# Mutating a minibinder against a RelE/ParE family toxin

The surface covered by the binder comprised an edge strand near the target's N-terminus and two neighboring helices, with hydrophobic side chains in the middle and charged ones along one rim. The target was a type II toxin-antitoxin system RelE/ParE family toxin from a Deltaproteobacteria bacterium. Nothing was tested at the bench: all structures and effects on binding were model predictions.

Target sequence: MSYCIQVHPEAGILLRTLAPYAVLRLGRALADLADTIGTASEGGVHDLRIDDCVVRFVVDHARRMLEVIHVEQREPLADPMYGLGSSR

Starting binder, 94 residues: KKSLNETFEEIEKILDDDDGDSDEEKFKKIKEIIENNLSDDFLEAFKKEMEKNGGIGMSKEAAKEILKKFGGEPKHAKAVKFLFIFLLYLYPFN

Here is the predicted structure of the unmutated complex.
């Protein structure tokens, strides 16, 4: 059973901020996920973590949709000052 | 110029390769394959299908329809879903 992958506009914009290797890994993972999600999977909001990349998606079983609503590439930080004007 | 089936077979081989190429090299190879082997007609049909449901999406059924229209086998539908994400990255969507 296969779900439709839908990418919300905001997530599409964020997708283009990823490094090339991250989009490769994320594309593979989303394609696999859409083919393996079944009705036994929990509906609602989920996070998928692939190395330093996080994708937030919604599983809508009624419409058989996997909706990507957010994408970000997180930097590993040991410093609680994360985000202190550090966007590149 | 490769057929559509040969194009997706090569993409799948690169994606399934666990030794040899780095992910950056794989990205470059796949980008090159797309640029060299996928026709403008195919890419335009792909874009129209992505927009069909009032959003930006790709289903297995839509992937199979695109493959069928251009002479591809339906077994490549998962690779078409991958390509959907890859193309969204490469090309700004309106």
């Amino acid at each position: 059973m296969s779900y439709c992958i839908q990418v919300h506009p905001e997530a599409g914009i964020l997708l283009r901020t990823l490094a090339p290797y991250a989009v490769l890994r994320l594309g593979r993972a989303l394609a696999d996920l859409a083919d393996t999600i079944g009705t036994a999977s929990e509906g609602g909001v989920h996070d998928l973590r692939i190395d330093d990349c996080v994708v937030r998606f919604v599983v809508d079983h009624a419409r058989r949709m996997l909706e990507v609503i957010h994408v970000e590439q997180r930097e590993p930080l040991a410093d609680p000052m994360y985000g202190l004007g550090s966007s590149r | 110029k490769k057929s559509l089936n040969e194009t997706f077979e090569e993409i799948e081989k690169i994606l399934d390769d666990d030794d040899g190429d780095s992910d950056e090299e794989k990205f470059k190879k796949i980008k090159e394959i797309i640029e060299n082997n996928l026709s403008d007609d195919f890419l335009e049909a792909f874009k129209k299908e992505m927009e069909k449901n009032g959003g930006i999406g790709m289903s297995k059924e839509a992937a199979k329809e695109i493959l069928k229209k251009f002479g591809g086998e339906p077994k490549h539908a998962k690779a078409v879903k991958f390509l959907f994400i890859f193309l969204l990255y490469l090309y700004p969507f309106n």

The binder's fifth helix lay across the middle of the site, its second helix met target P20 through R25, and a loop paired with the target strand. Each step made three binder mutations together in the current lead, the best design so far, so explanations involving any single mutation are inferences.

1. K to S at position 60, I to Y at 85 and L to M at 88 were predicted to be strongly deleterious. The serine hydrogen-bonded to target S2, but the tyrosine lost isoleucine's packing against target L15 and L30, and the methionine also left target L15. The hydrophobic center probably fitted less well, and the starting design remained the current lead.

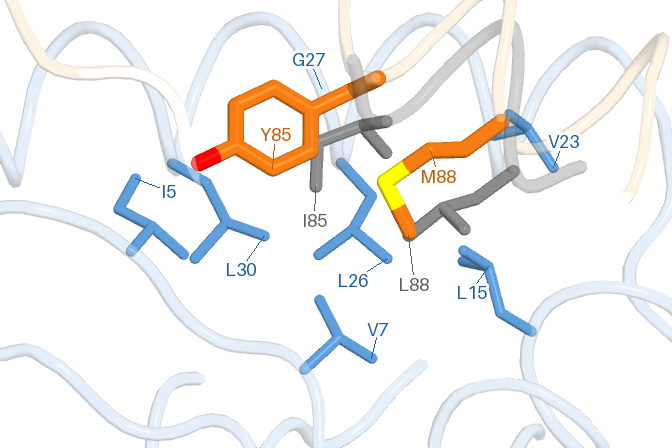
Binder mutations I85Y and L88M near target V7, L15, G27 and L30, with old side chains gray, new ones orange and target residues blue. The close-ups each come from a single predicted structure, whose polar contacts are dashed; the text counts only contacts that most of the models share.

2. I to L at position 30, I to Y at 56 and Y to W at 89 were computed to be unfavorable. The leucine reached target L24, position 56 kept its backbone bond, and the tryptophan added target P20 to tyrosine's contacts. However, binder L15, D23 and K26 all lost their packing on target L24, which may have outweighed the gains.

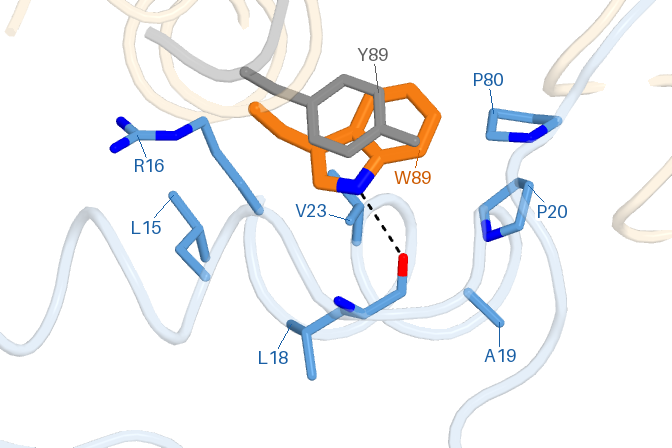
Binder Y89W beside target L15, R16, L18, P20 and V23.

3. With F to L at position 27, F to W at 82 and F to Q at 93, the design was inferior by the score. Binder F82 had lain across target L24, G27 and R28, whereas tryptophan kept only R28. A glycine leaves a shallow hollow on a helix, and the larger ring may have fitted it poorly. The salt bridge from binder D23 to target R25 also disappeared.

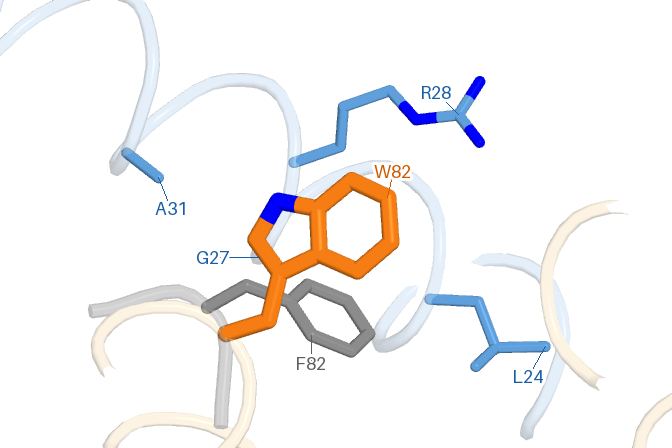
Binder F82W beside target L24, G27, R28 and A31.

4. F to K at position 27, M to L at 58 and F to Y at 93 were computed to be highly unfavorable. The lysine placed a charge by a hydrophobic patch and lost target V23, while position 58 lost its backbone hydrogen bond to target I5. The whole binder shifted, suggesting that these contacts had helped to seat it.

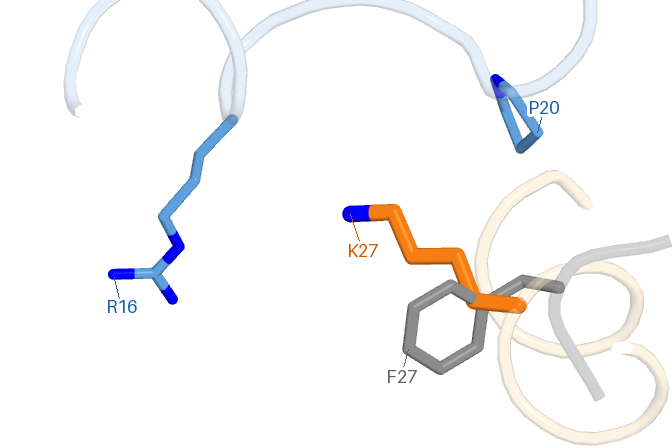
Binder F27K near target R16 and P20, with the old binder laid onto the new pose.

5. G to A at position 57, K to E at 64 and E to R at 65 were predicted to be beneficial. The glycine had only grazed the target strand, whereas alanine packed against target Q6 and may also have made the loop less flexible. Positions 64 and 65 had no lasting target contact, though they could have acted through the binder's fold. All three mutations entered the current lead.

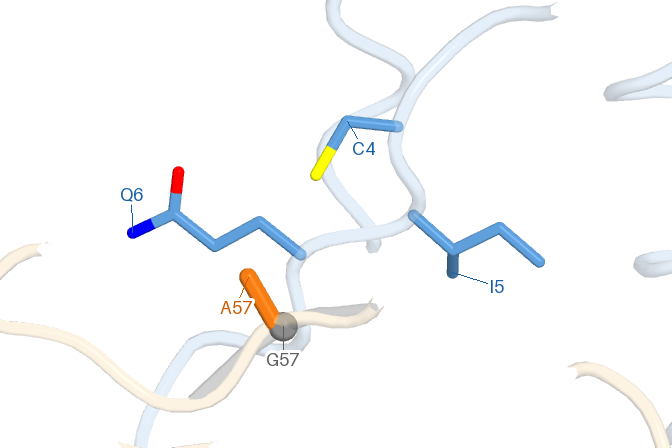
Binder G57A beside target C4, I5 and Q6.

6. E to Y at position 24, K to V at 78 and Y to Q at 89 gave a design inferior by the score. Valine could not keep lysine's salt bridge to target D32, and the bridge from binder K81 to target D35 went too. The glutamine lost packing on target R16 and the hydrogen bond to the target L18 backbone, so both ends of the fifth helix appeared less well anchored.

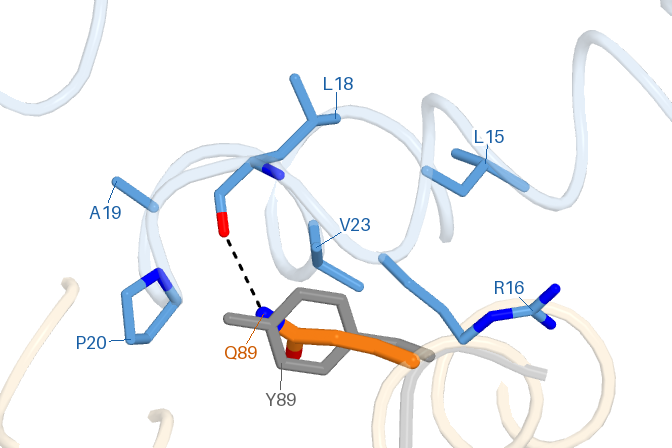
Binder Y89Q beside target R16, L18 and V23.

7. I to N at position 56, A to S at 57 and M to F at 58 were computed to be unfavorable. The loop kept its backbone pairing and gained hydrogen bonds to target V7 and Q6, so its contacts did not explain the result. Farther away, binder D23 and K26 lost packing on target R25 and L24, respectively.

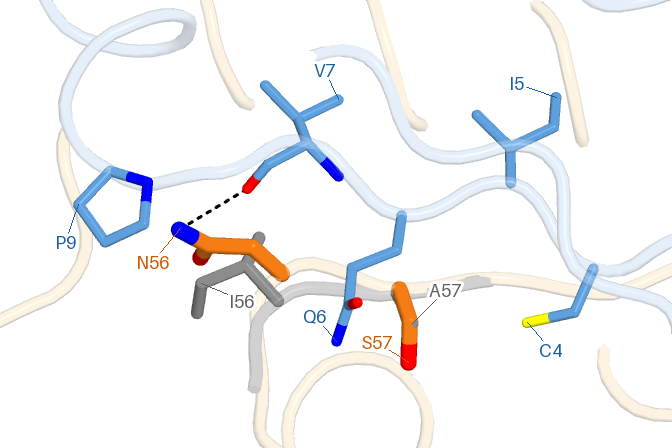
Binder I56N and A57S along target C4 through V7.

8. A to L at position 57, K to L at 81 and F to R at 93 were predicted to be deleterious. Binder K81 had hydrogen-bonded to target S2 and the Y3 backbone, packed on I5 and A31, and formed a salt bridge with D35. Leucine kept only A31. New packing from position 57 onto target C4, and a bridge from binder K60 to target D35, apparently did not compensate.

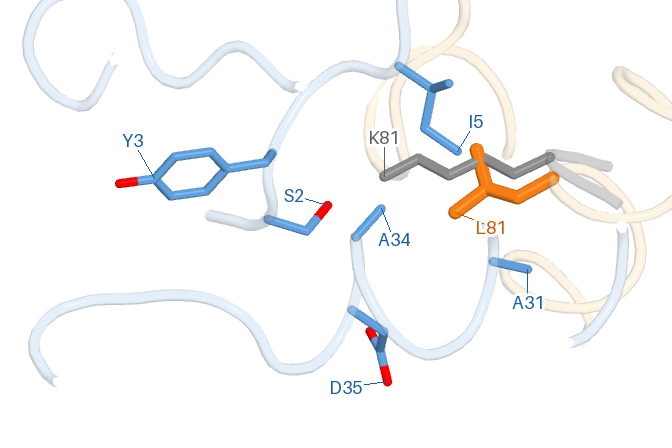
Binder K81L among target S2, Y3, I5, A31 and D35.

9. K to R at position 81, I to P at 85 and Y to F at 89 made the design far inferior by the score. Arginine preserved the bridge to target D35 but neither hydrogen bond. Proline, which tends to disrupt helices, lost target L15 and L30. Phenylalanine, lacking a hydroxyl, lost the bond to target L18 and packed only on P20.

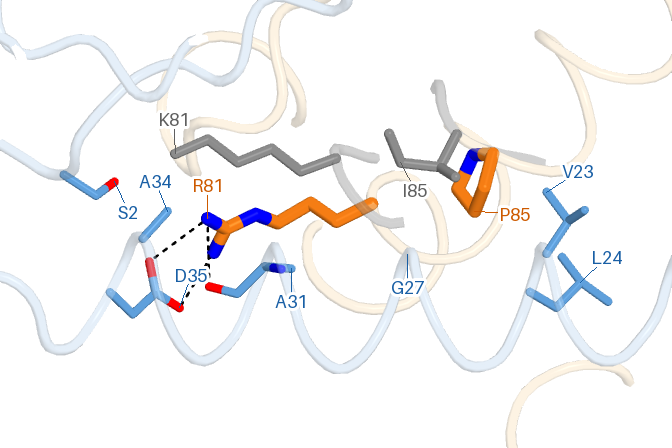
Binder K81R and I85P near target V23, G27, A31 and D35.

10. E to K at position 44, I to P at 56 and P to G at 92 were computed to be favorable. The proline kept the backbone bond to target V7, and binder N53 and G55 gained bonds to target Q6, perhaps because the loop was stiffer. Those Q6 bonds had also appeared in step 7, so they alone did not ensure a gain. Position 44 stayed off the interface, and position 92 largely released target R16. This design became the current lead.

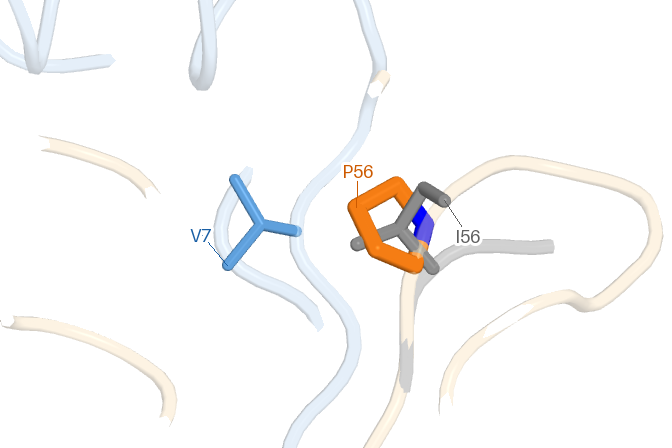
Binder I56P beside target V7.

11. K to L at position 52, G to W at 54 and M to Y at 58 were predicted to be strongly deleterious. The tryptophan packed on target Q6, but the bonds from binder N53 and G55 to that residue vanished, as did packing between binder S59 and target C4. Glycine permits backbone angles that other residues resist, and the loop may have needed them.

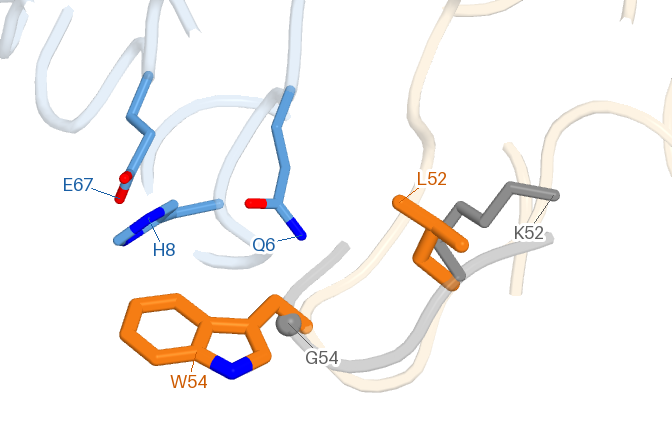
Binder G54W and K52L near target Q6 and H8.

12. D to N at position 23, F to Y at 27 and F to Y at 84 were computed to be unfavorable. Both tyrosines retained the earlier packing, and the one at 84 added a hydrogen bond to the target V7 backbone. The neutral asparagine, however, lost the salt bridge to target R25 and packing on L24 and R25, a plausible cost alongside the loop's lost bonds to target Q6.

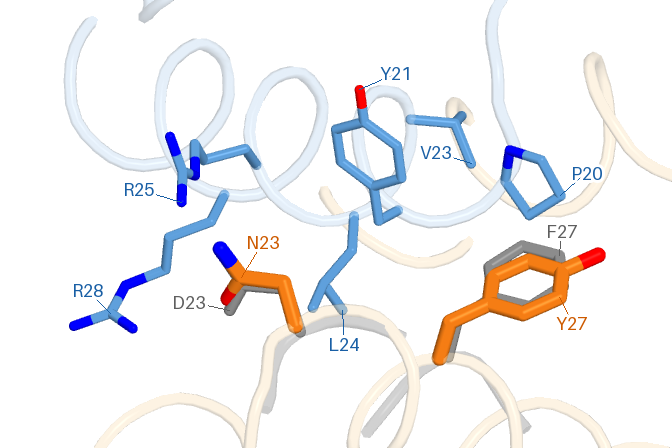
Binder D23N and F27Y near target P20, Y21, V23 and R25.

13. D to Y at position 23, K to Y at 78 and K to W at 81 left the design far inferior by the score. The rings packed broadly, and the tyrosines hydrogen-bonded to target R25 and D32. Yet the original salt bridges to target R25, D32 and D35 were gone, suggesting that this rim favored complementary charge over bulk.

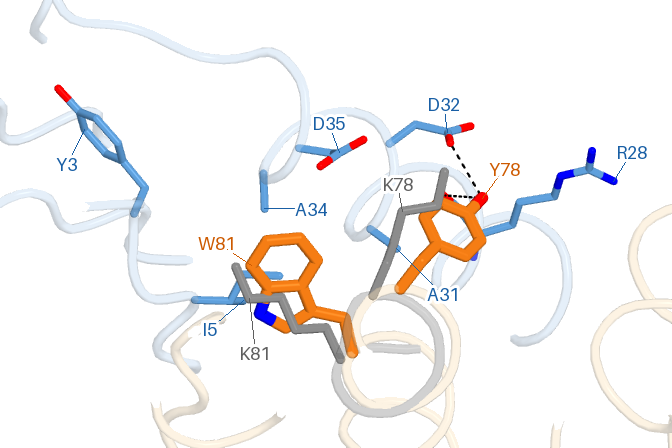
Binder K81W and K78Y near target I5, A31, D32 and D35.

14. L to H at position 15, A to V at 57 and F to N at 82 were predicted to be deleterious. The histidine added contact with target L24 and the valine with C4. The asparagine hydrogen-bonded to the target R28 backbone but, like tryptophan earlier, lost L24. New salt bridges from binder E12 and D16 to target R28 apparently could not offset the missing ring.

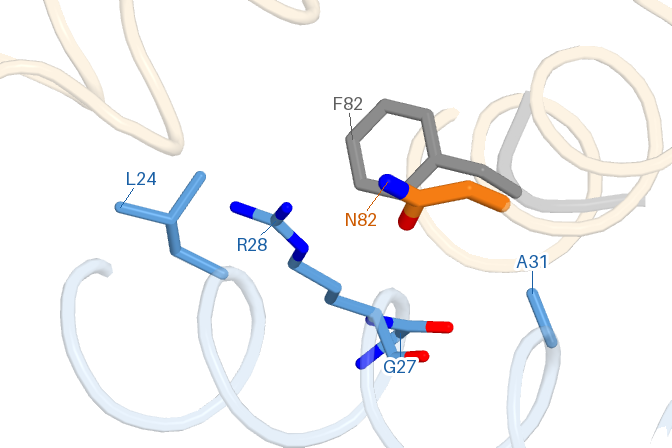
Binder F82N beside target L24, G27 and R28.

15. L to Q at position 15, F to L at 82 and Y to W at 89 were computed to be highly unfavorable. The tryptophan again broadened its contacts, but the glutamine stopped packing on target R28, and the leucine kept only target G27. Reduced coverage of target L24 and R28 was a likely cause.

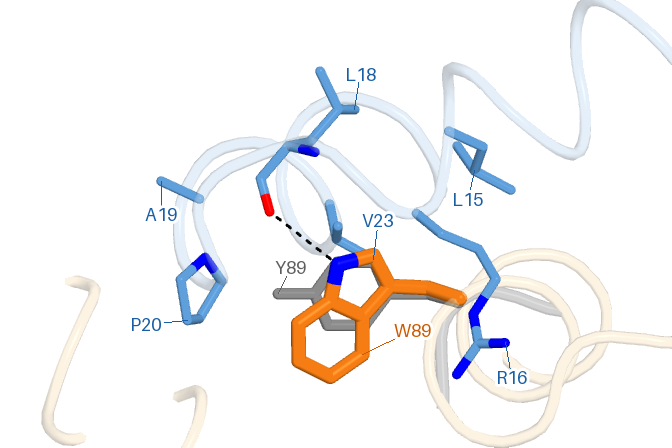
Binder Y89W near target L15, R16, P20 and V23.

16. D to Y at position 23, K to Y at 81 and I to M at 85 were predicted to be strongly deleterious. The methionine retained isoleucine's contacts and added target V7. The tyrosines gave up the salt bridges to target R25 and D35 and the hydrogen bond to S2, which again pointed to the importance of the charged side chains.

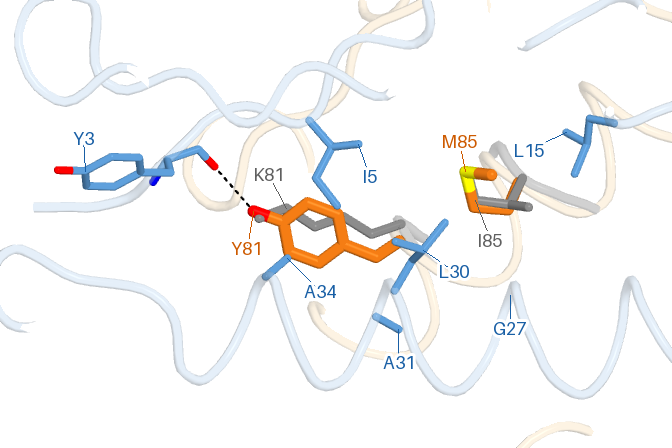
Binder K81Y and I85M near target Y3, I5, L15, L30 and A31.

17. R to K at position 65, H to Y at 76 and K to L at 81 were inferior by the score. Neither 65 nor 76 made a stable target contact before or after. The leucine again held only target A31, making the loss of lysine's network the simplest explanation.

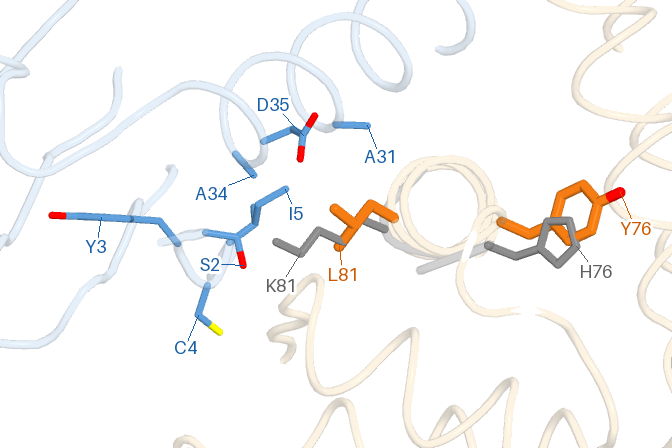
Binder K81L and H76Y, with target S2, Y3, A31 and D35.

18. K to L at position 81, L to I at 88 and G to P at 92 were computed to be unfavorable. The isoleucine kept its packing on target V7 and L15, and the proline restored contact with target R16, although binder Y89 and L90 lost their backbone bonds to it. Position 81 once more lost its polar contacts, and the current lead stood.

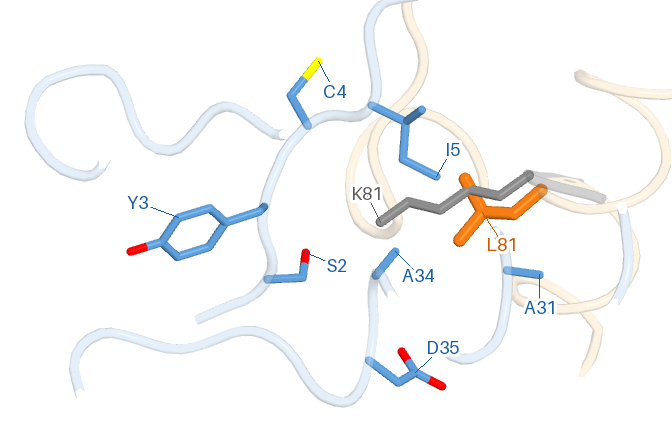
Binder K81L beside target S2, I5, A31 and D35.

The best design was the one from step 10, far superior to the start by the score and with a confidently predicted interface. It carried E44K, I56P, G57A, K64E, E65R and P92G.

Final binder: KKSLNETFEEIEKILDDDDGDSDEEKFKKIKEIIENNLSDDFLKAFKKEMEKNGGPAMSKEAAERILKKFGGEPKHAKAVKFLFIFLLYLYGFN

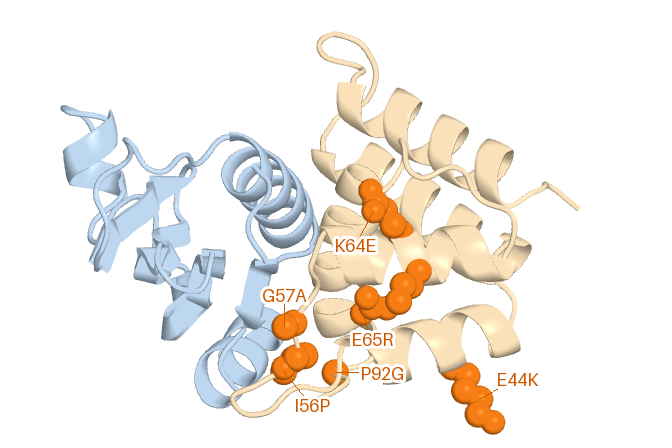
The final complex, with the target pale blue, the binder pale orange and side chains that differ from the start as orange spheres.

## What the predictions favored

In the center, the predictions favored well-fitted hydrophobic side chains: binder F82 over target L24, G27 and R28, binder I85 against target L15 and L30, and binder F84 and L88 on target V7. Binder F27 covered target P20 and V23, while binder Y89 combined ring packing with a hydrogen bond to the target L18 backbone.

At the rim, they favored complementary charges: binder D23 for target R25, binder K78 for target D32, and binder K81 for target D35. Every replacement of K81, even arginine, lost the hydrogen bond to target S2 and belonged to an inferior design.

Along the target strand, they favored backbone pairing from binder positions 56 and 58, in a loop with glycine at 54, proline at 56 and alanine at 57, although no step isolated these residues. The changes to avoid, by these predictions, were trading rim charges for neutral or aromatic groups, replacing F82, putting a charge at 27, putting proline or tyrosine at 85, and adding bulk at 54.